Q: The target is a bacterial Fic family protein, possibly just one domain of it, with this sequence: MTFPVSEQVTEQVKKLVKVLDKEMDRQEIQNKLGLSHRENFRSNYLKPALNVGFVEMTIPDKPNSSLQKYRLTILGKQLKGKL

The starting minibinder is: QEEEEVATLAATASAILAKIIQLRRERARRGRGSSKRFRRIIRRYILLFLRVIDEEERVKARLSQ

Folding the sequences together gives this model.
Amino acid sequence: MTFPVSEQVTEQVKKLVKVLDKEMDRQEIQNKLGLSHRENFRSNYLKPALNVGFVEMTIPDKPNSSLQKYRLTILGKQLKGKL
Amino acid sequence: QEEEEVATLAATASAILAKIIQLRRERARRGRGSSKRFRRIIRRYILLFLRVIDEEERVKARLSQ
Repeated sequence: MTFPVSEQVTEQVKKLVKVLDKEMDRQEIQNKLGLSHRENFRSNYLKPALNVGFVEMTIPDKPNSSLQKYRLTILGKQLKGKL
Repeated sequence: QEEEEVATLAATASAILAKIIQLRRERARRGRGSSKRFRRIIRRYILLFLRVIDEEERVKARLSQ
């Protein structure tokens, strides 16, 4: 079974891309989005944005690192500039 | 009507995003994480998504004038 992307998920990815600046950890991003539920953020915002290729981890070899941060890819910056 | 055009562009953008995710899953399922053909196809869909978003935003801007 594939994971369909609804228009809601598309809007959530856009919101993430709009708030992401420089390098931000998970908590900073969640705070800027006003999201308190970590799994909702991970499943509906972060994971889709990572999977599509608009966001990347700064430490990809250690995905659970306490030092992990996220940043826009080149394509993510292009998306942000159109919003 | 431009309102219908915005709705169509938004639906198109979402369909393209879904296709990108589907392609990423197909590449992973095949166990070939370095397939250049998949990466090239996915990049083309991402660029198409960006063009559709750009058009959607231009139409929205005209509606707000």

A: All structures and binding effects here are computed predictions, and none has been measured.

Q: What do Leu50Gln and Asp54Phe, in the binder's second helix, do as a first step?

A: The modelled interface deteriorates sharply, and no reliable binding arrangement emerges. Leu50 originally rests against the target's Gln78, Leu79 and Lys82, while Asp54 forms a salt bridge with that lysine. The pair removes both a hydrophobic side chain and a complementary charge, so their effects can't be separated.

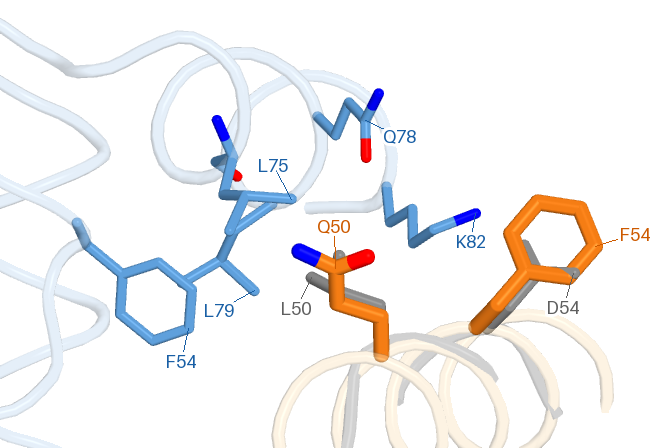
Leu50Gln and Asp54Phe are overlaid on the parent's pose near Gln78, Leu79 and Lys82, with old side chains gray, new ones orange and target residues blue. Each close-up shows one of several predicted models, with close polar atoms joined by dashes; the text goes by what most predictions agree on, which may be fewer bonds.

Q: What about Ser14Tyr with Arg25Met, in the first helix?

A: This is computed to be very unfavorable, leaving the binder's placement uncertain. Ser14 lies against the target's Ser6 and Glu7 and hydrogen-bonds to Thr10, whereas Arg25 has no lasting contact. Crowding by the tyrosine ring is a plausible cause.

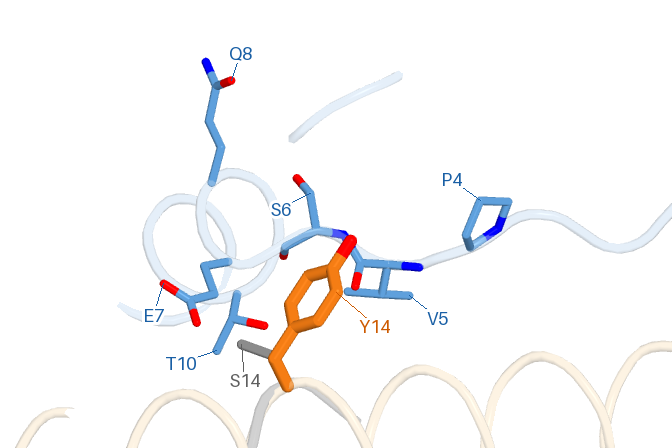
Ser14Tyr is overlaid on the parent's pose beside the target's Ser6, Glu7 and Thr10.

Q: And Thr12Gln with Asp54Gly?

A: The modelled interface is about as good as before. Position 12 stays clear of the target, and Gly54 only grazes the target's Lys82, while the binder's Arg24 gains contact with Val52. The lost salt bridge seems dispensable, but the parent sequence is kept.

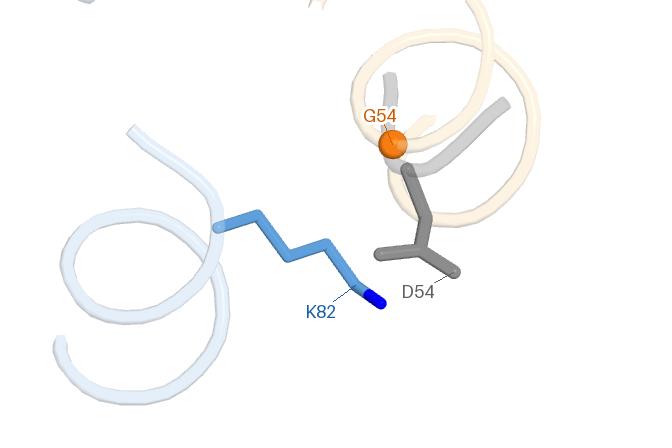
Asp54Gly is shown with the target's Lys82.

Q: How does Phe49Tyr, in the second helix, fare?

A: The mutation is computed to be strongly unfavorable. Either ring meets the target's Thr10, Phe54 and Leu79. Elsewhere, the binder's Leu50 loses Gln78, while Ser14 and Arg24 gain contacts. These shifts don't explain so large a decline, though burying a hydroxyl in a mostly nonpolar site may be costly.

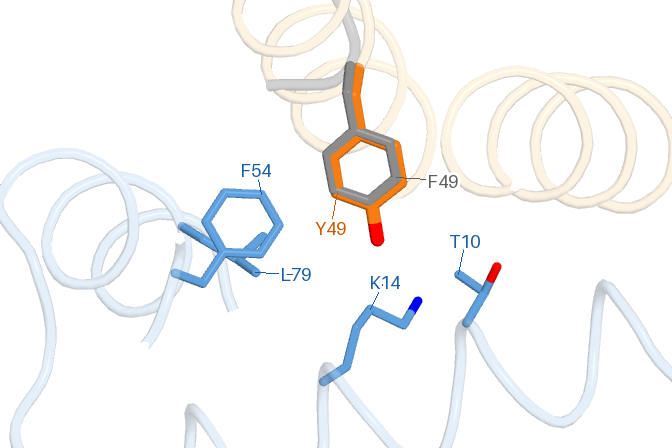
Phe49Tyr is shown among the target's Thr10, Lys14, Phe54 and Leu79.

Q: What happens with Ser14Gln?

A: The modelled interface deteriorates. Glutamine reaches the target's Glu7 and Thr10 but loses serine's hydrogen bond and its contact with Ser6. The binder's Leu17 picks up Val9, yet the longer side chain at 14 apparently fits less well.

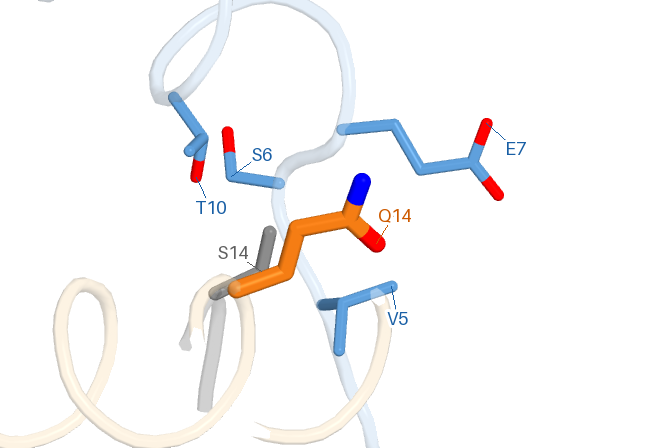
Ser14Gln is shown beside the target's Ser6, Glu7 and Thr10.

Q: And Ser14Leu?

A: It is computed to be highly unfavorable, with no dependable bound structure. Leucine is bulkier than serine and cannot hydrogen-bond to the target's Thr10 through its side chain. Together with tyrosine and glutamine, it suggests that this site prefers something small and polar.

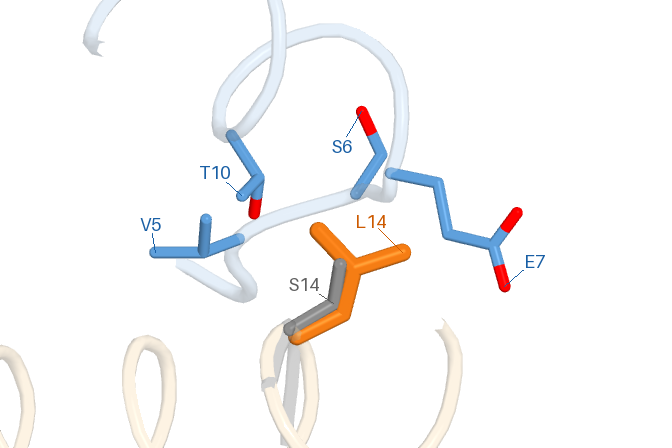
Ser14Leu is overlaid on the parent's pose near the target's Ser6, Glu7 and Thr10.

Q: The next step pairs Leu17Asn with Leu50Gln. What follows?

A: The modelled interface deteriorates severely, and the binder finds no convincing position. Leu17 normally covers the target's Thr10 and Val52, and Leu50 meets the patch around Leu79. Amides probably replace this hydrophobic contact poorly, though neither mutation is isolated.

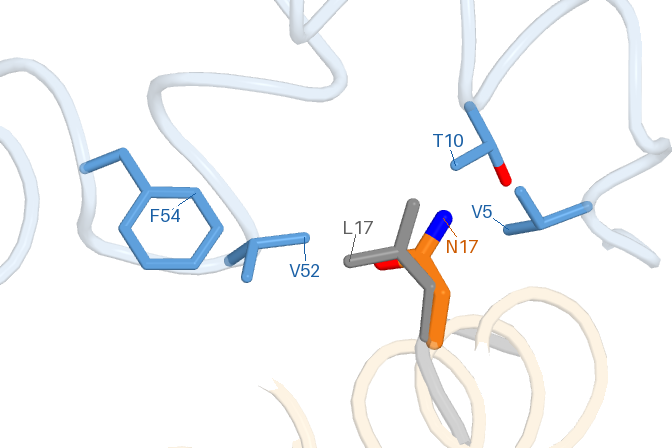
Leu17Asn is overlaid on the parent's pose near the target's Thr10, Val52 and Phe54.

Q: What about Gln22Asp with Leu50Glu?

A: The pair is computed to be very unfavorable, and the binding geometry is unresolved. Gln22, in the first helix, has no consistent partner on the target, so suspicion falls on position 50. A carboxylate beside the target's Leu79 could be costly to strip of water, even with Lys82 nearby.

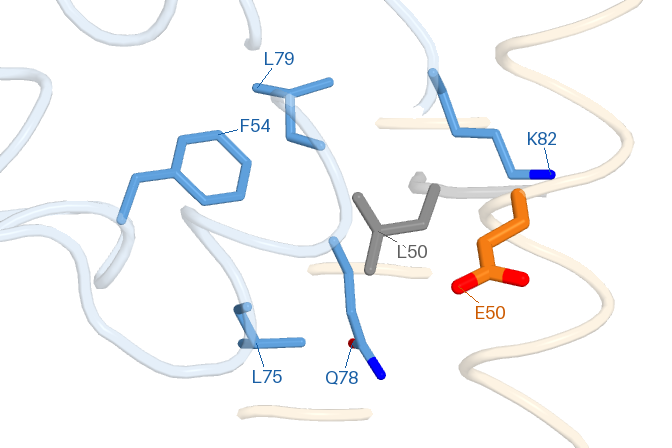
Leu50Glu is shown with the target's Phe54, Leu75, Gln78, Leu79 and Lys82.

Q: What does Ala10Arg do in the first helix?

A: Its computed effect is essentially neutral. Alanine just brushes the target's Glu7, while arginine forms a salt bridge with Glu11. Water may compete for this peripheral pairing, leaving little net gain.

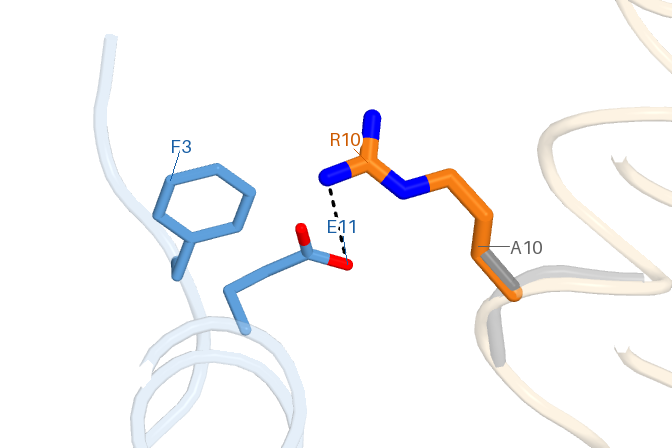
Ala10Arg is shown with the target's Phe3 and Glu11.

Q: And Leu50Ile?

A: The modelled interface improves, and this becomes the parent sequence. Isoleucine keeps the target's Gln78, Leu79 and Lys82 and adds Phe54. Nearby, the binder's Ile53 gains contact with Lys14 as Glu56 loses its salt bridge to it. Branching closer to the backbone seems to fit this hydrophobic patch better without adding bulk.

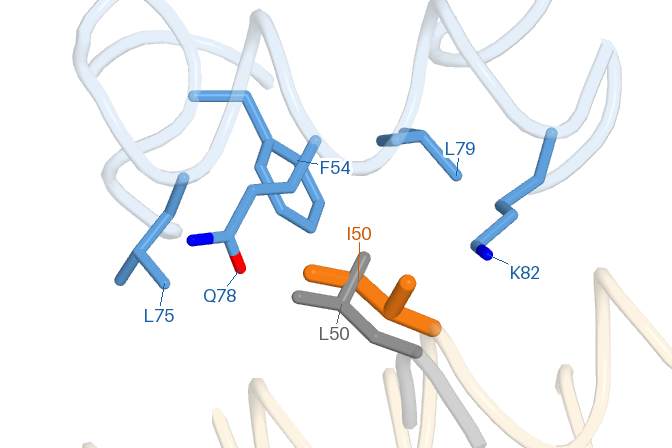
Leu50Ile is shown among the target's Phe54, Leu75, Gln78, Leu79 and Lys82.

Q: What comes of Ala11Gly, in the first helix?

A: The modelled interface is largely unchanged. Both residues make only glancing contact with the target's Glu7, so the methyl group appears to contribute little. Alanine stays.

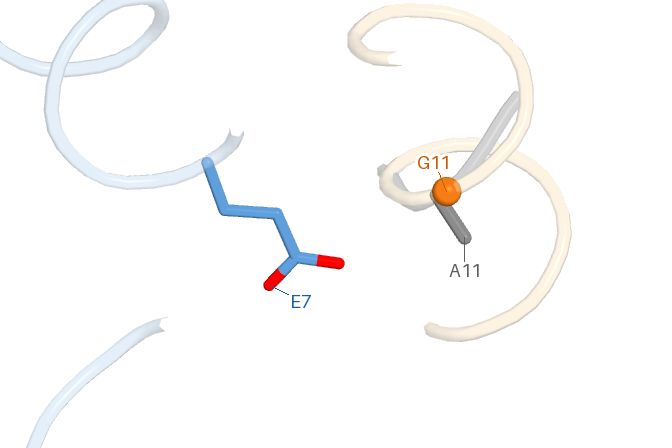
Ala11Gly is shown with the target's Glu7.

Q: How about Ser14Asp with Glu56Gln, one in each helix?

A: This step is computed to be unfavorable. Asp14 keeps serine's contacts, including the hydrogen bond to the target's Thr10, but puts a negative charge near Glu7. Gln56 trades a similar repulsion from Glu11 for a hydrogen bond to Lys14, and the binder's Ile21 loses Val52. The new repulsion may outweigh the relief, though both mutations could contribute.

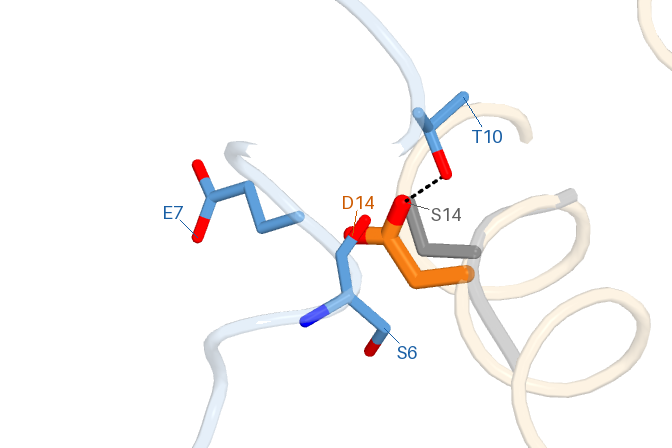
Ser14Asp is shown beside the target's Ser6, Glu7 and Thr10.

Q: And Ala28Arg, farther along the first helix?

A: It is computed to make little difference. Neither side chain holds a contact with the target, so the added charge has no evident partner there.

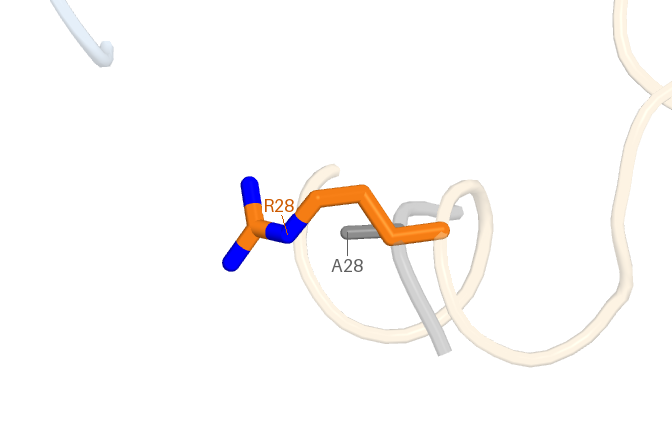
Ala28Arg is shown with no target residue close enough to draw.

Q: What about the neighboring mutations Leu17Ile and Ala18Met?

A: Together they are computed to be favorable, and both enter the parent sequence. Position 17 keeps the target's Val9 and Val52 and exchanges Thr10 for Val13. Met18 reaches Ser6 and Val9, where alanine had no regular contact. Wider hydrophobic coverage plausibly outweighs two losses, the binder's Arg24 hydrogen bond to the Val52 backbone and Ile53's contact with Lys14. Neither mutation can be credited alone.

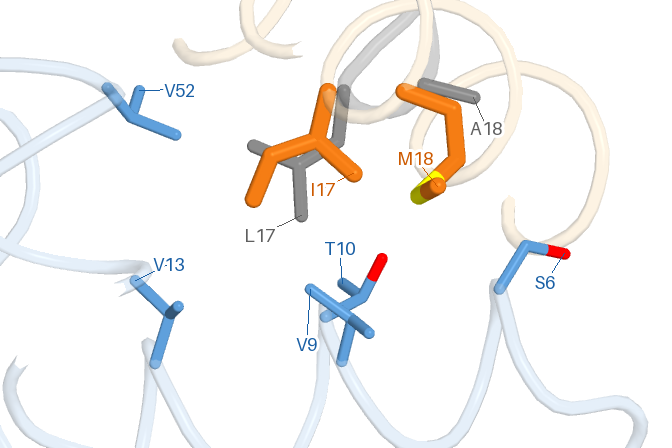
Leu17Ile and Ala18Met are shown with the target's Ser6, Val9, Thr10, Val13 and Val52.

Q: What do Ala10Ser and Arg51Ser do?

A: The modelled interface neither improves nor deteriorates appreciably, so the parent sequence stands. Serine at 10 skims the target's Glu7 as alanine does, and position 51, in the second helix, engages the target with neither residue.

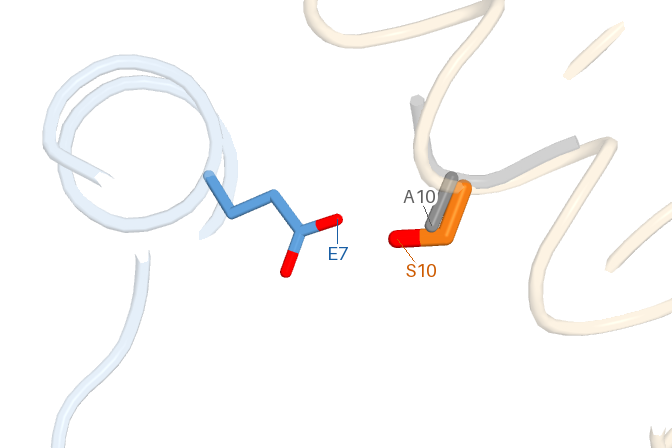
Ala10Ser is shown with the target's Glu7.

Q: And Leu47Met, in the second helix?

A: The computed result is roughly even. Leucine rests against the target's Leu75, while methionine only lightly meets Leu75 and Gln78. This contact seems to tolerate loosening, and leucine is retained.

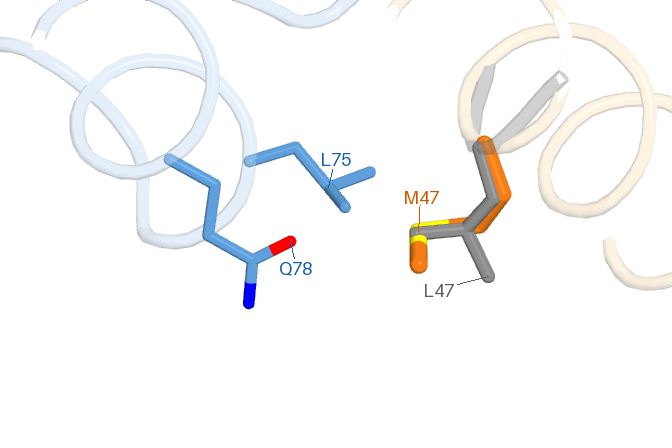
Leu47Met is shown with the target's Leu75 and Gln78.

Q: What happens with Arg24Asp and Ile50Trp?

A: The modelled interface deteriorates greatly, and the binder sits differently. Arg24 lies against the target's Asn51 and hydrogen-bonds to its backbone, whereas Asp24 merely grazes Ile74. Trp50 keeps Phe54, Leu79 and Lys82 but loses Leu75, which isoleucine reaches in the parent sequence. The lost hydrogen bond, the larger ring or both could drive the shift.

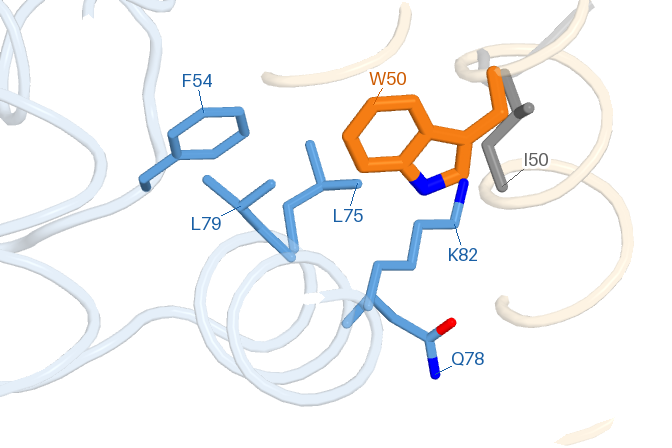
Ile50Trp is shown near the target's Phe54, Leu75, Leu79 and Lys82, with the old binder overlaid on the new pose.

Q: Which design comes out best overall?

A: It carries Leu17Ile, Ala18Met and Leu50Ile, and its confidently modelled interface improves on the starting one. Its sequence is: QEEEEVATLAATASAIIMKIIQLRRERARRGRGSSKRFRRIIRRYILLFIRVIDEEERVKARLSQ

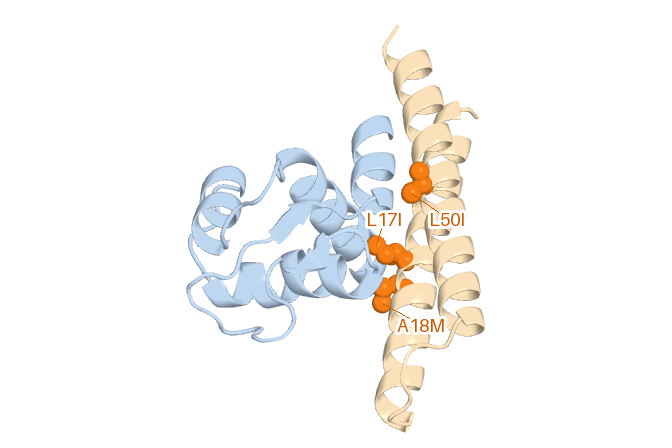
The final complex has the target in pale blue, the binder in pale orange and the changed side chains as orange spheres.

Q: What does this target want from a binder?

A: The predictions favor closely fitted hydrophobic side chains on both helices. On the first, Ile17 and Met18 together cover the target's Val9 and Val13, with Ile17, Ile20 and Ile21 against Val52. On the second, Ile46, Phe49 and Ile50 cover the patch formed by Phe54, Leu75 and Leu79. For polar contacts, the predictions favor a small, uncharged serine at 14, bonding to Thr10, and the best design keeps Arg24 at the Asn51 backbone.

They argue against larger side chains at 14 and tyrosine at 49. Aspartate at 14 or 24, asparagine at 17, and glutamine, glutamate or tryptophan at 50 also look risky, though each appears only in paired mutations. Peripheral salt bridges, whether added at 10 or removed at 54, seem to matter far less to predicted binding than the fit of the central side chains.